# Designing a minibinder for a Clostridium phage tail protein

The target is a phage tail protein from Clostridium.

Target sequence: MNDIWISTLDRKEVLQFPWLPPQLPSYEQIGSDEEFETFNNGTYLLQGSVNNFGFELTGKLPQKAYAFNKSSFENTDKIISLLIRARRKNFAIRFVSSVNNKEVMNLVMAVGGFAYSYDKVGNVIYTATLKQWKVFE

Starting binder sequence: SDEELFEEFREAAKGKDGQLVKLLERIKENSEAFRELVNAYREGKDDGFTLEEIVRLFADLIEELAS

Backbone model:
Amino acid sequence: MNDIWISTLDRKEVLQFPWLPPQLPSYEQIGSDEEFETFNNGTYLLQGSVNNFGFELTGKLPQKAYAFNKSSFENTDKIISLLIRARRKNFAIRFVSSVNNKEVMNLVMAVGGFAYSYDKVGNVIYTATLKQWKVFE
Amino acid sequence: SDEELFEEFREAAKGKDGQLVKLLERIKENSEAFRELVNAYREGKDDGFTLEEIVRLFADLIEELAS
Repeated sequence: MNDIWISTLDRKEVLQFPWLPPQLPSYEQIGSDEEFETFNNGTYLLQGSVNNFGFELTGKLPQKAYAFNKSSFENTDKIISLLIRARRKNFAIRFVSSVNNKEVMNLVMAVGGFAYSYDKVGNVIYTATLKQWKVFE
Repeated sequence: SDEELFEEFREAAKGKDGQLVKLLERIKENSEAFRELVNAYREGKDDGFTLEEIVRLFADLIEELAS
């Protein structure tokens, strides 16, 4: 099973994506600077601006109960709300992805951009830009 | 028919993943699982999912039903 989760850092909101995007993010798309920096002063590991990596998620989310939903379609509006709030109020989220029941990505991210619309049957189409979070804010 | 829709899905899966085709054949041997897959497939087609979307979204459902 493959999965994507996002959450607030305090985990008061933890949301499983009901549908996965067609393109899952991977570290190979982030590039060869995966060492993420030697520390300037020992607290620098989380600052994504130093290595400038991130990715774009494009996909759909359900607005009704389909047999192939991985989680409740009610998560759709909560995911949209969290991404909008994180963008507007400039706070970090945690992004977790797994492939074949193995966690392959677990990062603290900024929401660099978010847009969504509705398809013919009312399901959501979205694009989200995620960037590794800067610690000093 | 249900079998015609299943064959359409199977043909699409051939171009992407041979293991998915094998899982589809296992589902076909289980009448309850087969009916569940066909219902989900019809729902997706009725709601305008592209063939690419159907193959991708249904792969995880097929793995679950085959287990």

Every structure and binding outcome here is a computed prediction, and none has been measured in an experiment.

## The binder's fourth helix

Q: Suppose we make E64D, shortening a helix 4 glutamate that has no steady contact with the target. Does the binder become poorer?

A: Yes, it is predicted to be poorer. The aspartate makes no steady contact either, and binder R56 loses its hydrogen bond to the backbone of target L20. Aspartate's weaker preference for helices may be responsible. The starting sequence remains our working design.

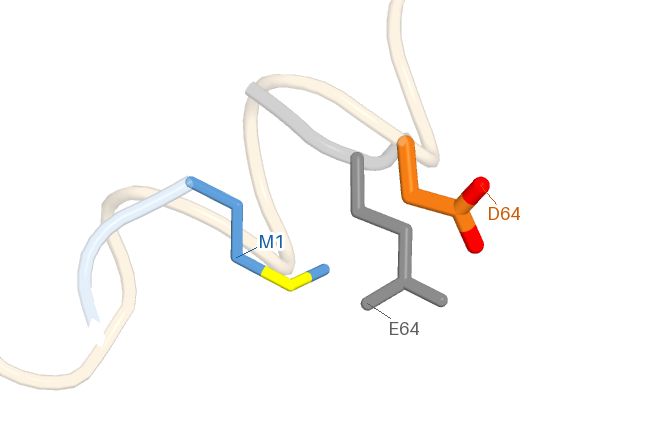
E64D with target M1, showing the old side chain in gray, the new one in orange and the target in blue. The close-ups each come from a single predicted structure, whose polar contacts are dashed; only those that persist from model to model count as bonds in the text.

Q: Binder L61 only grazes target A67. How would you rate L61N for affinity: positive, negative or null?

A: Negative, the prediction says. Asparagine brushes target A67, F68, N69 and K70, while binder D60 stops resting against target M1. A small polar group probably offers too little nonpolar surface here.

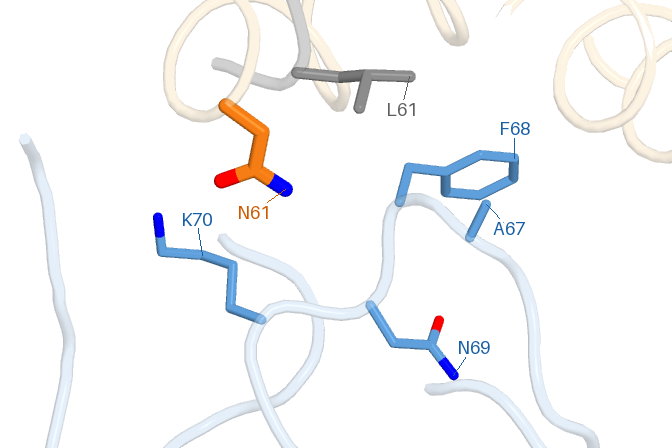
L61N with target A67, F68, N69 and K70.

Q: Binder L57 rests against target W19 and F68. What is your verdict on L57I: a help, a hindrance or neither?

A: A large predicted hindrance. No reliable bound arrangement emerges, so there are no new contacts to inspect. Isoleucine branches at the beta carbon, next to the backbone, which may fit poorly against these rings.

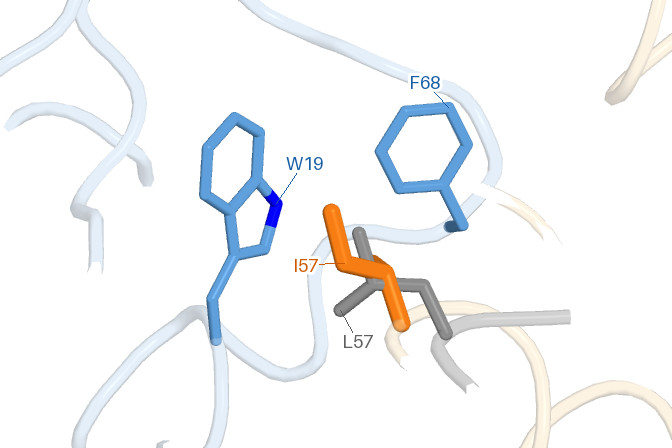
L57I with target W19 and F68.

Q: Binder E53 forms a salt bridge with target K60. Should we expect E53M to leave binding intact or alter it?

A: Expect it to become much worse. Again the binder cannot be placed with confidence. Methionine is uncharged, so losing the salt bridge is a plausible cause.

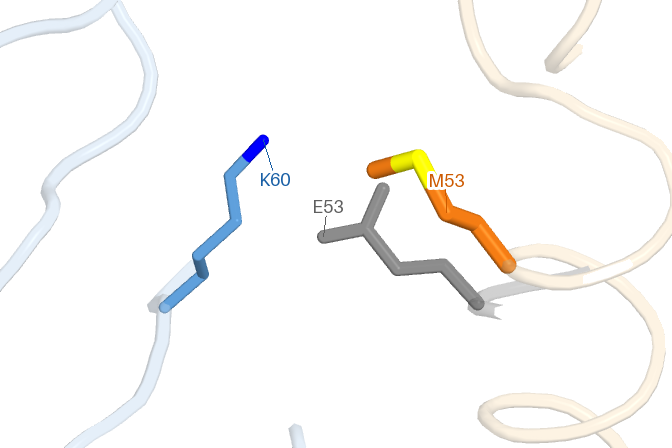
E53M with target K60.

## Helices 3 and 4

Q: Binder L37, in helix 3, has no lasting contact with the target. Does the L37F design hold on more tightly?

A: Seemingly not; its modelled grip loosens. The new ring finds no steady partner. Binder L61 gains contact with target F68, but binder R56, F58 and D60 lose theirs with target L20, F68 and M1, respectively. The extra bulk may shift the helices.

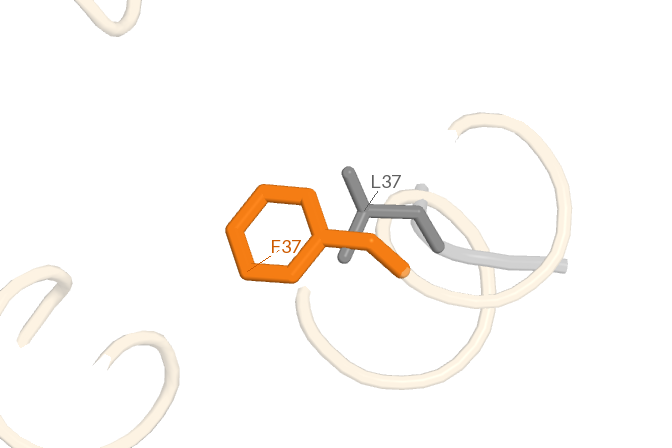
L37F, with no target residue near enough to draw.

Q: Return to binder L61 and its faint touch on target A67. Would you expect L61Y to loosen the hold?

A: No, the predicted hold tightens greatly. Tyrosine lies against target A67 and F68, although binder F49 loses contact with F68. The broad ring probably covers surface that leucine can scarcely reach. L61Y joins the working design.

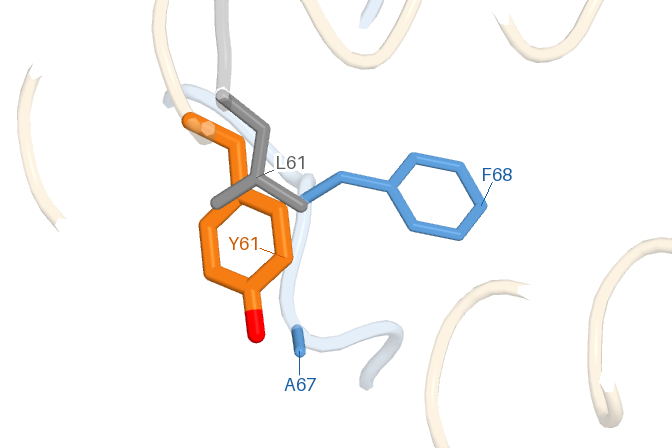
L61Y with target A67 and F68.

Q: In this working design, binder E43 in helix 3 forms a salt bridge with target K64 and leans on target Y66. Suppose we make E43R. Is the binder poorer?

A: No, it is predicted to be about as good as before. Arginine keeps the Y66 contact but puts a positive charge near the lysine, suggesting that this salt bridge contributes little. The change is not kept.

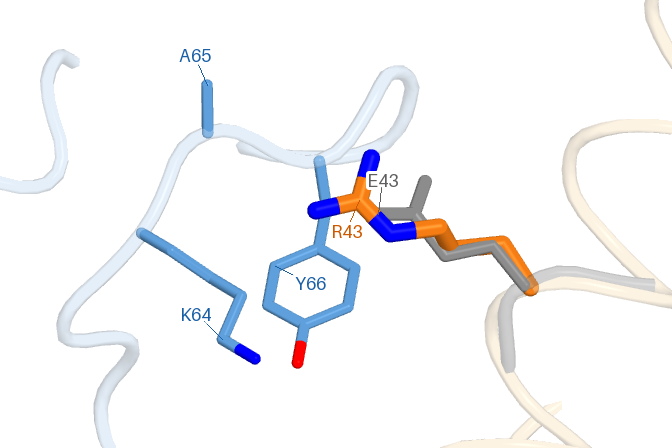
E43R with target K64, A65 and Y66.

Q: Binder F58, in helix 4, presses against target F68. Is F58L positive, negative or null for affinity?

A: Negative, as computed. Leucine still reaches F68, but binder Y61 no longer does, and binder E43 loses its salt bridge to target K64. The larger phenylalanine may help position its neighbours.

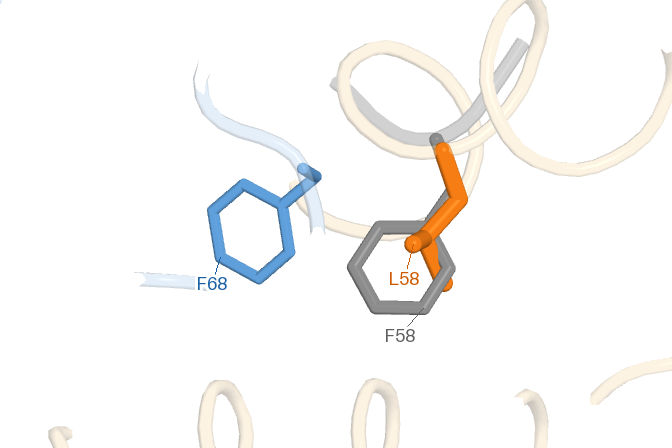
F58L with target F68.

Q: Binder D47, in helix 3, pairs with target K64 in a salt bridge, hydrogen-bonds to target Y66, and nestles against Y66 and V121. Is D47L a help, a hindrance or neither?

A: A hindrance, by prediction. Leucine contacts target W19, Y66 and F68, and its backbone hydrogen-bonds to target K60. Binder E53 trades its K60 salt bridge for contact with target P22, binder R56 moves its hydrogen bond from the backbone of target L20 to that of P22, and binder D60 nears the like-charged target D3. The new packing apparently cannot repay the lost polar interactions.

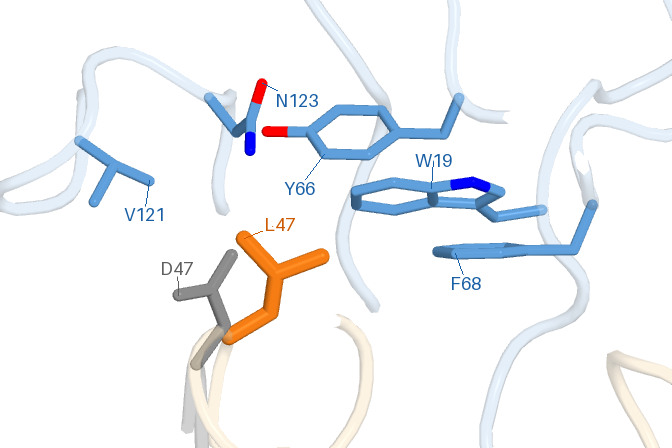
D47L, with the old binder laid onto the new pose, beside target W19, Y66, F68, V121 and N123.

Q: Binder D60, in helix 4, touches target M1, hydrogen-bonds to the backbone of target N2 and forms a salt bridge with target K70. Should we expect D60N to leave binding intact?

A: No, predicted binding becomes far worse. Asparagine keeps the M1 contact and hydrogen-bonds to K70, and binder F49 regains target F68, but the salt bridge and the N2 bond disappear. Since the two side chains are similar in size, the charge probably matters most.

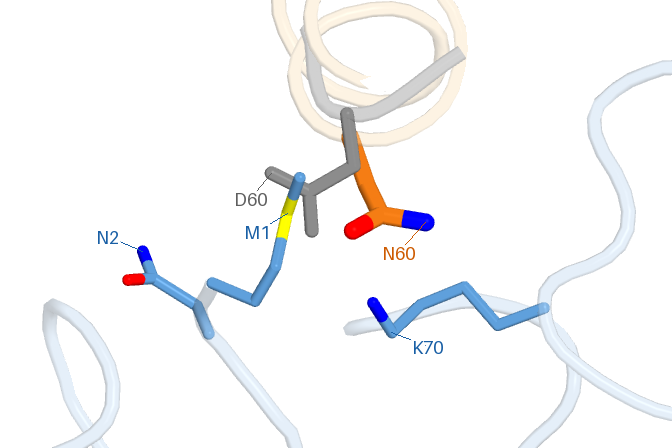
D60N with target M1, N2 and K70.

## Around target W19 and F68

Q: Consider binder L57 again, against target W19 and F68. Does the L57Y design grip more tightly?

A: Seemingly not; its computed grip stays similar. Tyrosine touches both rings. Binder F49 gains packing with target F68 and binder E53 with target K60, while binder D60 approaches the negative target D3. There appears to be room for a ring but no net benefit, and leucine stays.

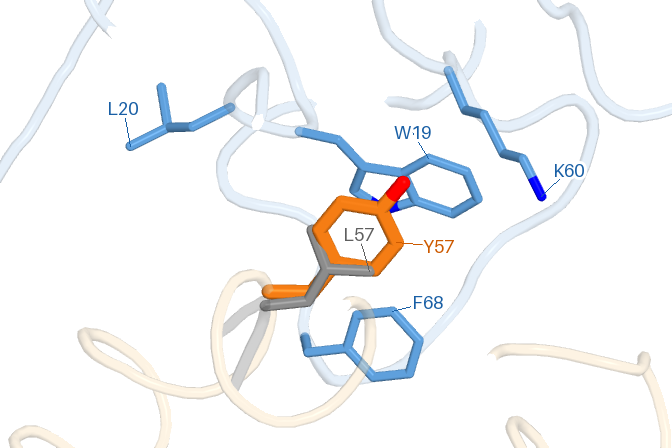
L57Y with target W19, L20, K60 and F68.

Q: Binder Y61 covers target A67 and F68. Would you expect Y61H to loosen the hold?

A: Yes, the modelled hold loosens sharply. Histidine only skims A67. Its smaller, more polar ring probably cannot supply the surface that tyrosine does.

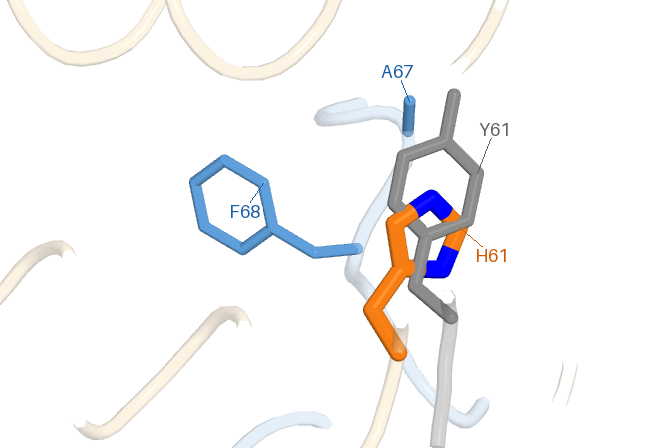
Y61H with target A67 and F68.

Q: Binder F49, in the loop before helix 4, sits against target W19 and Y66. Suppose F49L is present. Is the binder poorer?

A: No, it is predicted to be better. Leucine keeps W19 and exchanges Y66 for target F68, while binder E53 settles against target K60. The smaller side chain may let the loop seat more snugly. F49L joins L61Y in the working design.

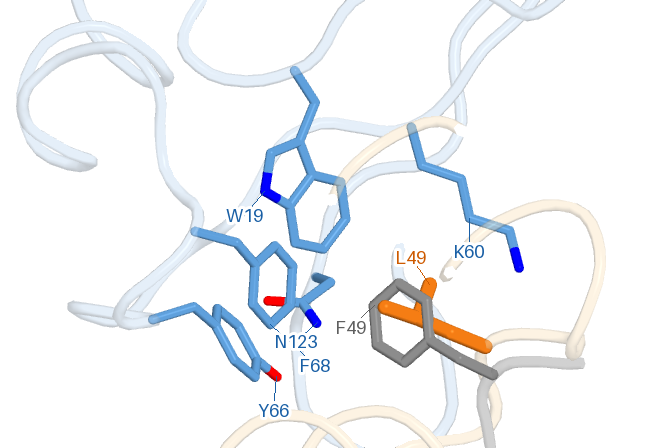
F49L with target W19, K60, Y66, F68 and N123.

## The periphery and the centre

Q: Binder E11, in helix 1, has no steady target partner. How do you rate E11A: positive, negative or null?

A: Null, according to the prediction. Alanine has no partner either, so this position probably matters little to the interface. The change is not carried forward.

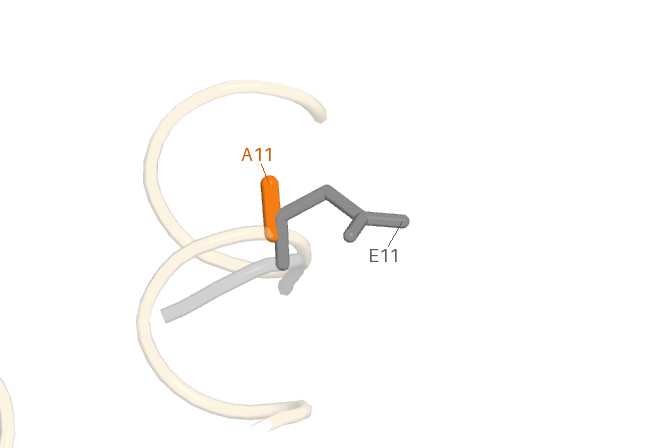
E11A, with no target residue near enough to draw.

Q: Binder E64 still makes no lasting target contact. What is your verdict on the charge reversal E64K: a help, a hindrance or neither?

A: Neither, really, for predicted binding, and glutamate stays. Lysine also makes no steady contact. Both suit a helix better than aspartate, so helix preference may count for more than charge here.

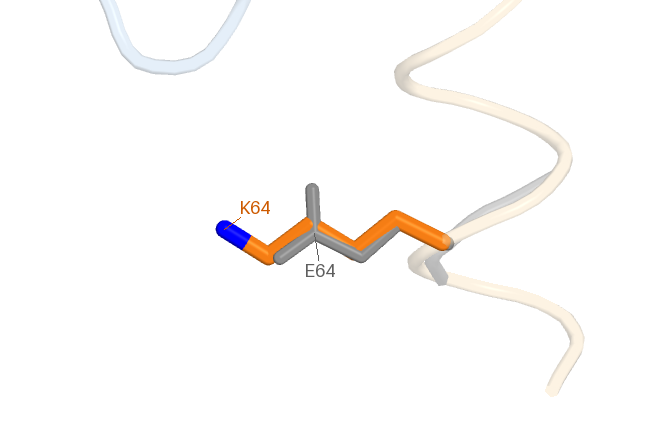
E64K, with no target residue near enough to draw.

Q: Binder L57 still lies against target W19 and F68. Should we expect L57T to preserve binding or alter it?

A: Expect it to worsen greatly. Threonine touches target W19 and K70 and hydrogen-bonds to the backbone of target L20, but loses F68. Elsewhere, the backbone of binder G48 hydrogen-bonds to target K60, binder L49 meets that same lysine, binder E53 reaches target P22, and binder E43 loses its packing against target K64. Threonine shares isoleucine's beta branch, which again suggests a poor fit of shape.

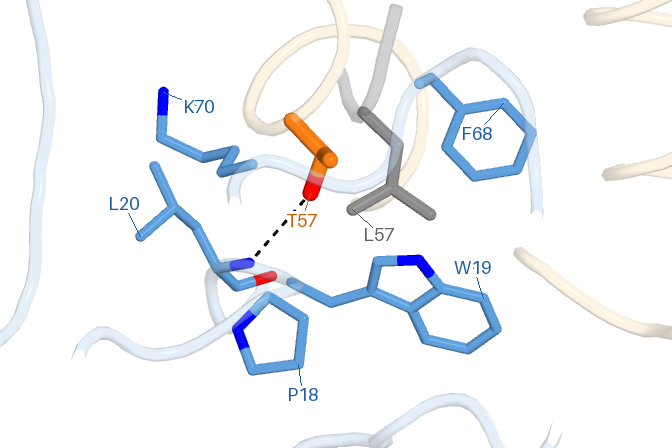
L57T with target P18, W19, L20, F68 and K70.

## The whole interface

The best design carries F49L and L61Y and is predicted, with a confidently modelled interface, to bind far better than the start.

Final binder sequence: SDEELFEEFREAAKGKDGQLVKLLERIKENSEAFRELVNAYREGKDDGLTLEEIVRLFADYIEELAS

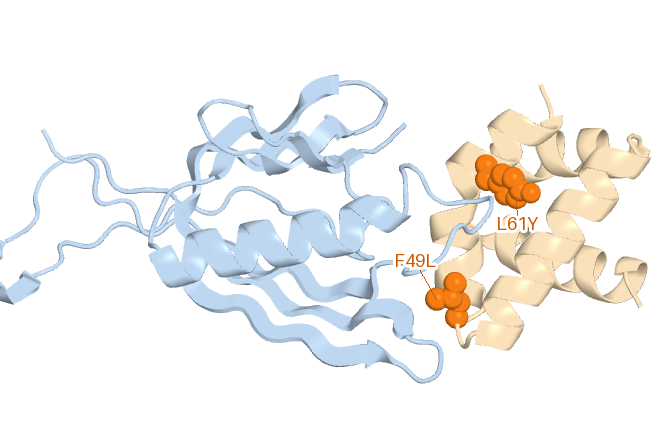
The final complex, with the target in pale blue, the binder in pale orange and side chains that differ from the start as orange spheres.

The predictions favor a binder that covers target W19, A67 and F68 with well-fitted nonpolar surface. On the binder, that means leucine at 49, leucine or tyrosine at 57, phenylalanine at 58 and tyrosine at 61.

Around this patch, they favor acidic side chains facing lysines: binder D47, E53 and D60 pair with target K64, K60 and K70, respectively. Binder R56 adds a hydrogen bond to the target backbone, though no design tests it directly. Binder positions 43 and 64 tolerate charge reversal.

They argue against neutralizing those three acids, beta-branched residues at 57, smaller polar residues at 61 and shrinking 58 to leucine. Even positions without steady target contact deserve care, since L37F and E64D both weaken predicted binding.